Biochemist: The target is GTP cyclohydrolase I from an unclassified Streptomyces.

Target sequence: MNEQFTQIHGPPPVVGMVGERLVPLTDEAEWAAVAPRQIGPEEWQRFEGYMSEIFGALGLAVGAEATVDTPGRFLRALFDATSGYEGDEKLVTAFETECHGGSDCRISQIVEGPIPFFALCEHPALPFFGKAYIGYIAHEHILGLSKLTRLVRLFARRFSVQERIGRQLAESLQQILLQHGKGKPRSPP

Starting minibinder: MTPLLLVILEARSADPDDDEPRIFVAIVSENDDGSRDRLTSRVVPSDSDDADDLVRAVARNDVVELR

Modelled complex:
Amino acid sequence: MNEQFTQIHGPPPVVGMVGERLVPLTDEAEWAAVAPRQIGPEEWQRFEGYMSEIFGALGLAVGAEATVDTPGRFLRALFDATSGYEGDEKLVTAFETECHGGSDCRISQIVEGPIPFFALCEHPALPFFGKAYIGYIAHEHILGLSKLTRLVRLFARRFSVQERIGRQLAESLQQILLQHGKGKPRSPP
Amino acid sequence: MTPLLLVILEARSADPDDDEPRIFVAIVSENDDGSRDRLTSRVVPSDSDDADDLVRAVARNDVVELR
Repeated sequence: MNEQFTQIHGPPPVVGMVGERLVPLTDEAEWAAVAPRQIGPEEWQRFEGYMSEIFGALGLAVGAEATVDTPGRFLRALFDATSGYEGDEKLVTAFETECHGGSDCRISQIVEGPIPFFALCEHPALPFFGKAYIGYIAHEHILGLSKLTRLVRLFARRFSVQERIGRQLAESLQQILLQHGKGKPRSPP
Repeated sequence: MTPLLLVILEARSADPDDDEPRIFVAIVSENDDGSRDRLTSRVVPSDSDDADDLVRAVARNDVVELR
């Protein structure tokens, strides 16, 4: 099977029926997708060669001892900077912190940040970087800073734009924080 | 309408010809019927009047419409 996805553990997906097929009801839940990328050793070596040709044409002395490894290091840096496309297995598992319905679960305004991020602009492929701040009203669930950082990196470590990262965060956090078994709020008498 | 979630991204580009810092803001609110809307979102220069308006609205927990 060449099309791999990791089925490790975590809450069961919300599913429904479309025709005779069972499909996820939250198929836009990009934060839950896990799809490791595969570049074989021969393929990688070939890509390093292309990088060497490009850098040489741009003016780098690619044969010099100080720079002979630069093409491979650049390719590795790009691969790592785009790791968001693979997903994050720790985001698929249950979130770390839940209130148990006691006094600690009372309504509070929570603000998390700064969460630094680095991304590649999908237009010129140059980096852009900054900080994320996430605020929410805590009822029964609190999201730990480590999970928030992973979610930000999931969407930022791609070729993207600032507004897409922000929209993906808002949509994912809405699903994570605002859909845990709650129905419509009831009006007080 | 009740604000439930706020996302702010402050970022700048490494491109020296386009390195002006920008702020993205998104607010998710719950409507009176329990449905939820992302009110809107946009990216504006961080030193613009629009950025100041967005930051003030968020700080005061006000609803902000963006297009």

Structural biologist: All structures and outcomes here are model predictions, untested by experiment.

Biochemist: What do the binder mutations L5E, I8R and N61L do?

Structural biologist: The modelled interaction gets much weaker, with no reliable pose. Binder Leu5 originally rests against target Ala170, Leu173 and Gln174, and Ile8 against target Tyr133. Charges probably suit these largely nonpolar contacts poorly.

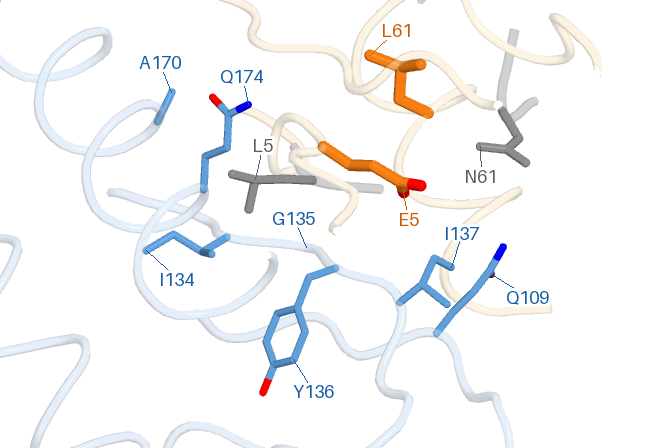
L5E and N61L overlaid on the earlier pose near target Gln109, Ala170 and Gln174, with old side chains gray, new ones orange and target residues blue. Here and below, any dashes link polar atoms that lie close in one sampled model; the text counts only contacts that most of the models share.

Biochemist: Back on the starting design, what about T2P, E10A and F24R?

Structural biologist: That weakens the modelled interaction. Phe24, on the binder's second strand, covers target Gln162, Glu163, Gly166 and Arg167; arginine keeps only Gln162. A flat ring plausibly fits better over the helix at glycine, which has no side chain.

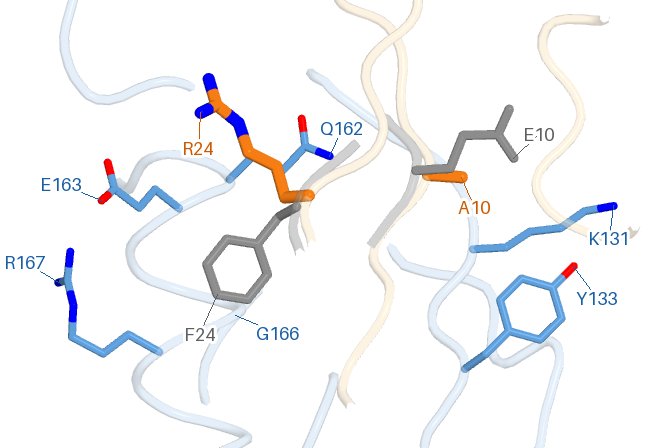
E10A and F24R with target Lys131, Gln162 and Gly166.

Biochemist: And I8E, A11M and R38T?

Structural biologist: The modelled interaction weakens. Binder position 11 trades target Phe117 for Phe128, and Thr38 loses arginine's salt bridge to target Glu171. Binder Glu8 still contacts target Tyr133, but may pay for partly burying its charge.

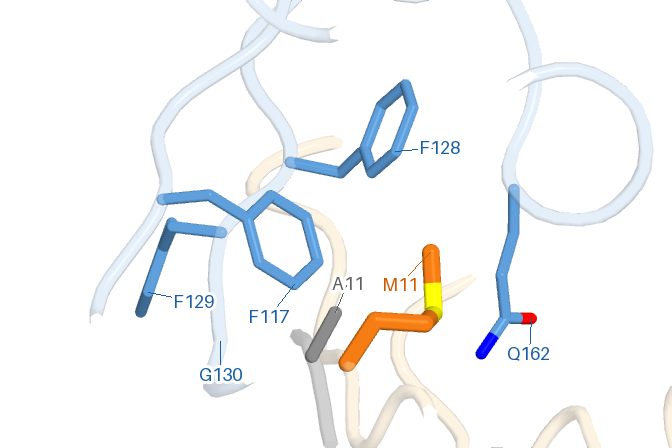
A11M with target Phe117, Phe128 and Gln162.

Biochemist: How does I8L, F24R, R36P and L39M fare?

Structural biologist: It gives a weaker modelled interaction. Binder Arg24 forms a salt bridge with target Glu163 but leaves Gly166 and Arg167, while Pro36 loses arginine's hydrogen bond to the target backbone. Binder Leu8 preserves isoleucine's contacts.

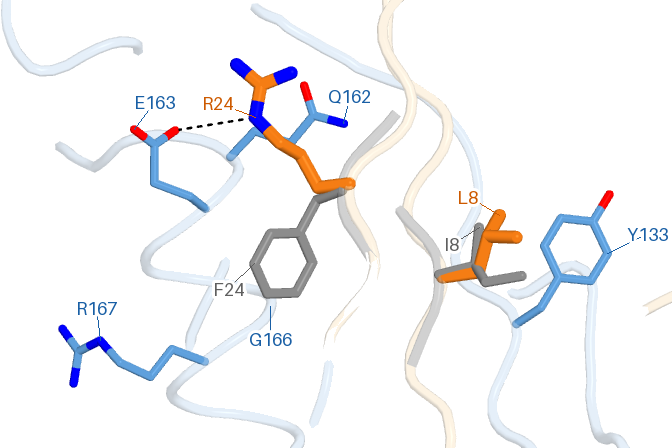
F24R and I8L with target Tyr133, Glu163 and Gly166.

Biochemist: What about L4T, L39M, V63I and R67N?

Structural biologist: The modelled interaction gets stronger, and this mutant becomes the baseline. Binder Thr4 retains the backbone bond to target Ile137. In the binder's tail, Ile63 reaches target Gly135, Tyr136 and Ile137 and bonds through its backbone to Gln109, where valine made no lasting contact. The extra carbon may anchor the tail, though no mutation is isolated.

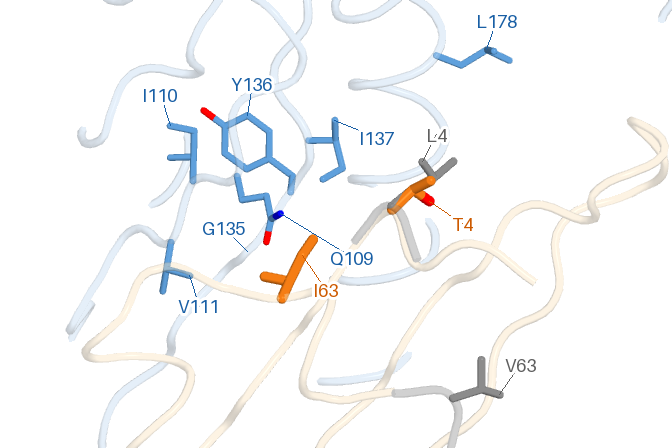
L4T and V63I with target Gln109, Tyr136 and Ile137.

Biochemist: On that baseline, what of I8V, R12L, F24T and D62E?

Structural biologist: Here the modelled interaction is weaker. The shorter binder Val8 stops packing against target Tyr133, and Thr24 hydrogen-bonds to target Gln162 but uncovers Gly166. Both suggest lost surface coverage.

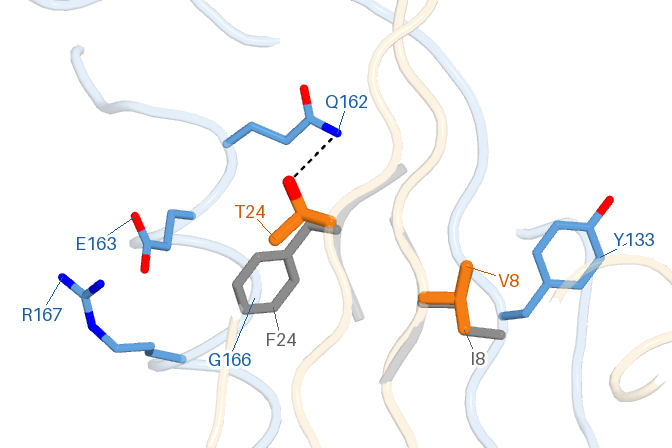
F24T and I8V with target Tyr133, Gln162 and Gly166.

Biochemist: And D19P, F24R, E30V and N61G?

Structural biologist: The modelled interaction weakens sharply. Binder Arg24 again swaps target Gly166 for the Glu163 salt bridge. Glycine removes binder Asn61's hydrogen bonds to the backbone of target Gln109 and Val111, and neighbouring tail contacts disappear, suggesting a loosened tail.

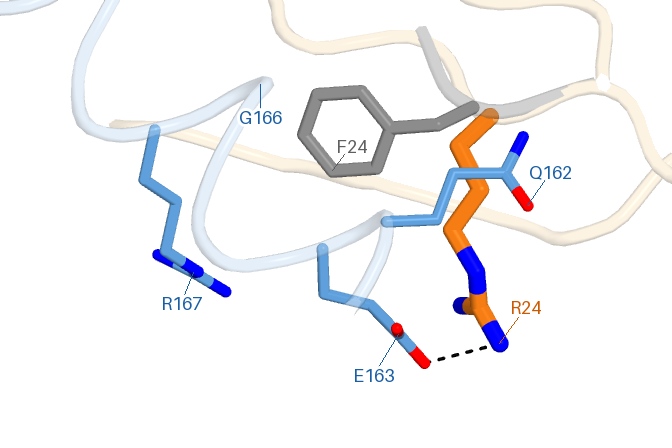
F24R with target Glu163 and Gly166.

Biochemist: What happens with L6F, E10D, S13T and E30Y?

Structural biologist: The modelled interaction is essentially unchanged, so the baseline stays. Binder Phe6 extends leucine's contact with target Gly135 to Val111 and Ile134, but binder Val58 leaves target Tyr133. Gains and losses may cancel.

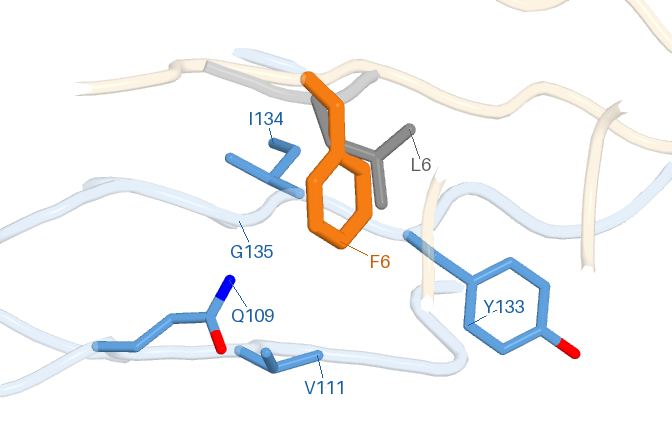
L6F with target Val111, Ile134 and Gly135.

Biochemist: How about E10L, A14K and V28A?

Structural biologist: A much weaker modelled interaction results. Binder Leu10 adds packing against target Tyr133 and Lys14 against target Phe129, while Ala28 largely loses valine's contact with target Gln174. The contacts don't explain so large a drop.

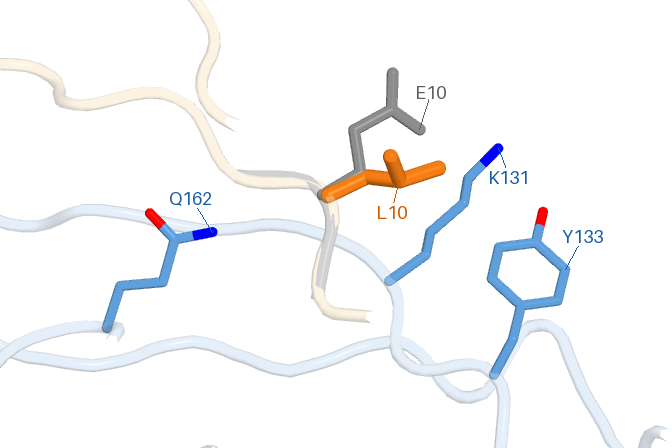
E10L with target Lys131 and Tyr133.

Biochemist: And L6I, E10V, F24L and I63V?

Structural biologist: These make the modelled interaction weaker. Binder Ile6 stops packing on target Gly135, and Leu24 misses target Gly166. Returning to Val63 forfeits isoleucine's contacts, consistent with the tail needing that reach.

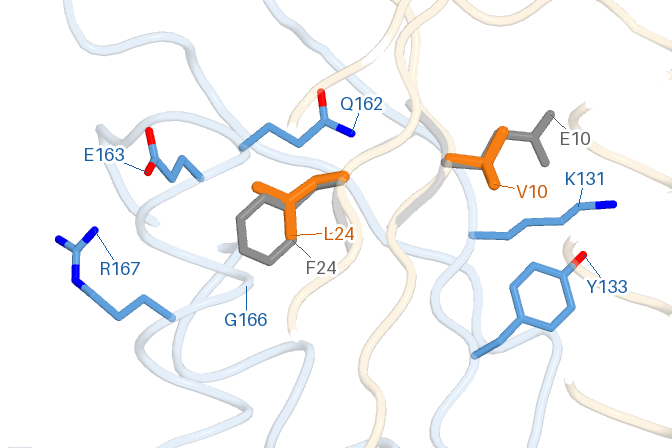
E10V and F24L with target Lys131, Gln162 and Gly166.

Biochemist: What do A11Y, S13Y and D37S do?

Structural biologist: They strengthen the modelled interaction and are carried forward. On the binder's first strand, Ala11 and Ser13 only grazed the target. Now Tyr11 packs against target Phe128 and hydrogen-bonds to Gln162, while Tyr13 meets target Cys121 and Phe128. The rings probably cover nonpolar surface that small residues left open.

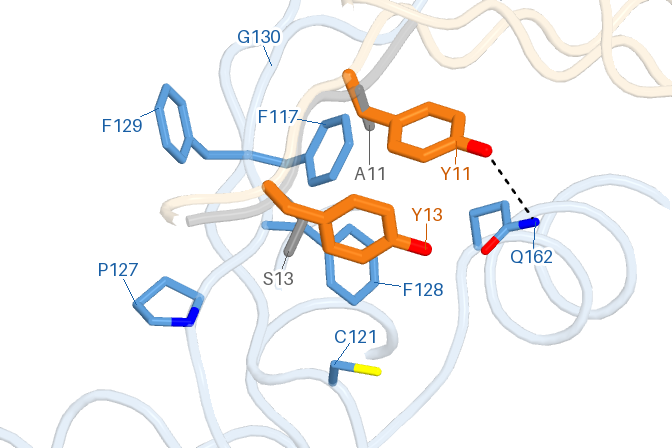
A11Y and S13Y with target Cys121, Phe128 and Gln162.

Biochemist: From there, what about Y11A, F24D and N61G?

Structural biologist: The modelled interaction gets weaker. Binder Ala11 gives up tyrosine's packing and hydrogen bond, and Gly61 loses the bond to target Val111. Binder Asp24 leaves target Gly166 and sits against Glu163, where like charges may repel.

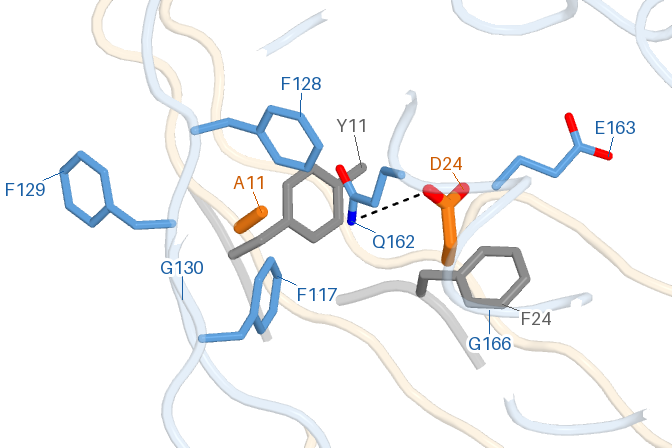
Y11A and F24D with target Phe128, Glu163 and Gly166.

Biochemist: And E10A, E30L, N61V and D62R?

Structural biologist: The modelled interaction is far weaker, and no pose can be trusted. Leucine cannot make binder Glu30's salt bridge to target Lys182, nor valine Asn61's side-chain hydrogen bonds, but the cause remains uncertain.

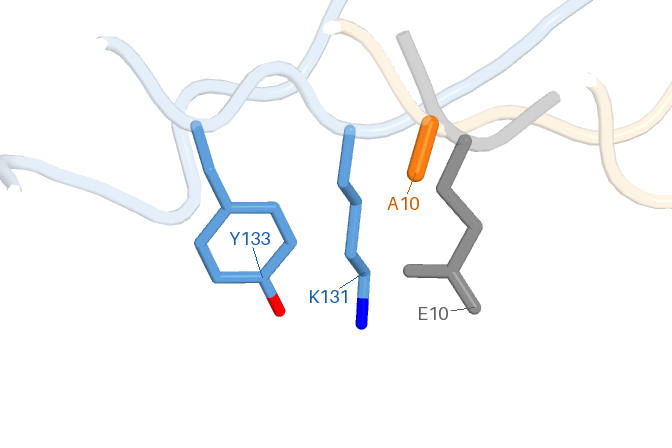
E10A with target Lys131 and Tyr133.

Biochemist: How does L6E, Y11F and I63L compare?

Structural biologist: Its modelled interaction is weaker. Binder Glu6 loses packing on target Gly135, and Phe11, lacking the hydroxyl, loses the hydrogen bond to target Gln162 along with the Phe128 contact. Binder Leu63 keeps only target Gly135, so isoleucine's shape may matter as well as its size.

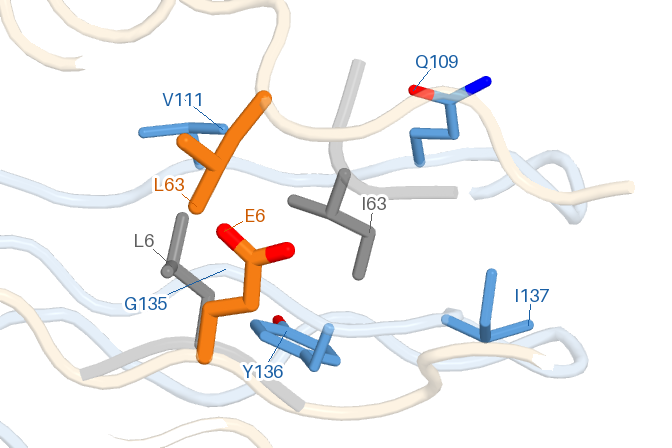
I63L and L6E with target Gln109, Gly135 and Tyr136.

Biochemist: What of V7L, A14N, V58L and D62Q?

Structural biologist: The modelled interaction becomes much weaker. Binder Val7 nestles between target Ile134, Leu169 and Ala170; leucine exchanges Ile134 for Gly166. Binder Leu5, Leu9 and Arg12 also shed contacts, so extra bulk may be displacing the strand.

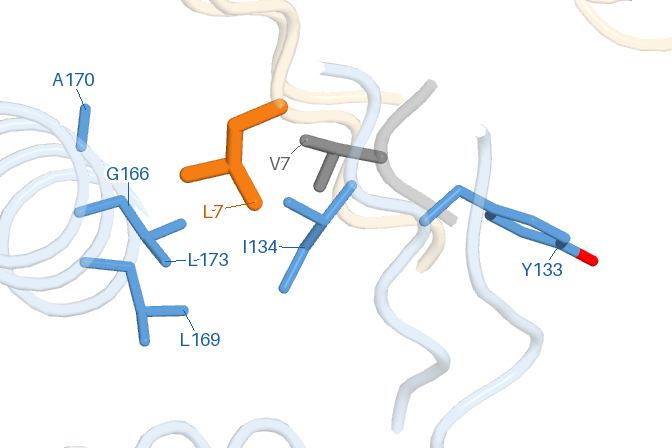
V7L with target Ile134, Gly166 and Ala170.

Biochemist: And I8L, D17R, S37P and D50E?

Structural biologist: This mutant has a stronger modelled interaction and replaces the baseline. Binder Leu8 keeps isoleucine's contacts with target Tyr133, which binder Glu10 now also touches. Binder Arg17 brushes target Pro124 and Leu126, and Asp15 regains target Leu126, while Pro37 loses serine's bond to target Gln174. I8L also appeared in a weaker mutant, so it cannot simply take the credit.

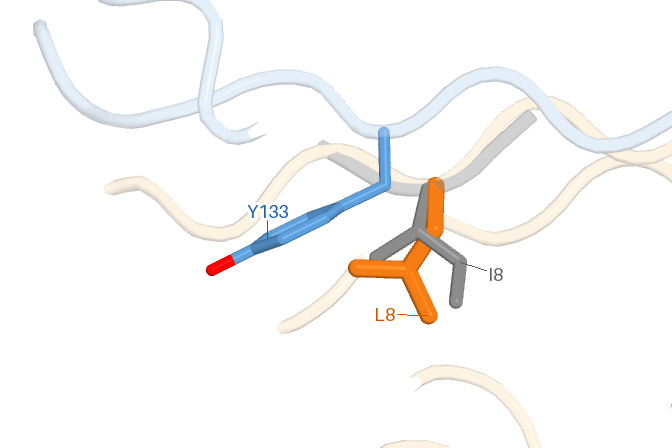
I8L with target Tyr133.

Biochemist: Which design is best overall?

Structural biologist: That last one, with a confident interface and a modelled interaction far stronger than at the start.

Final sequence: MTPTLLVLLEYRYADPRDDEPRIFVAIVSENDDGSRPRMTSRVVPSDSDEADDLVRAVARNDIVELN

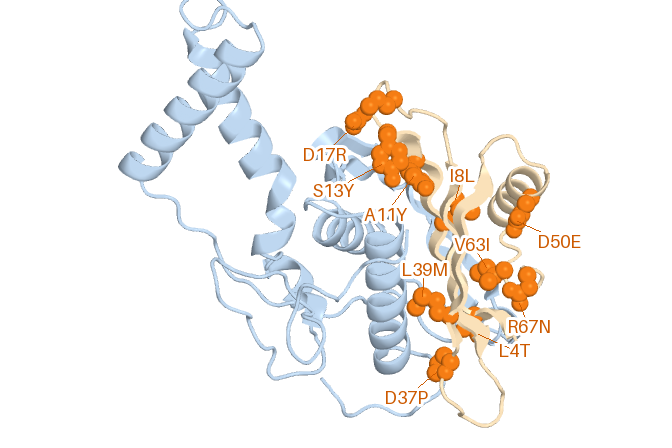
The final complex, target pale blue and binder pale orange, with side chains that differ from the start as orange spheres.

Biochemist: So what does this target want from a binder?

Structural biologist: The predictions favor a strand, binder residues 4 to 14, pairing backbone to backbone with target Pro127 through Ile137. Binder Leu5, Val7 and Leu9 supply nonpolar packing toward the target helix, with leucine at 6 and leucine or isoleucine at 8 against the target strand. They also favor binder tyrosines at 11 and 13 beside target Phe128, Phe24 over target Gly166, and a tail held by Asn61's hydrogen bonding and Ile63's packing.

Avoid charges at binder positions 5, 6 and 8, extra bulk at 7, and replacing Phe24, Asn61 or Ile63. Because mutations always came in groups, each of these preferences is an inference.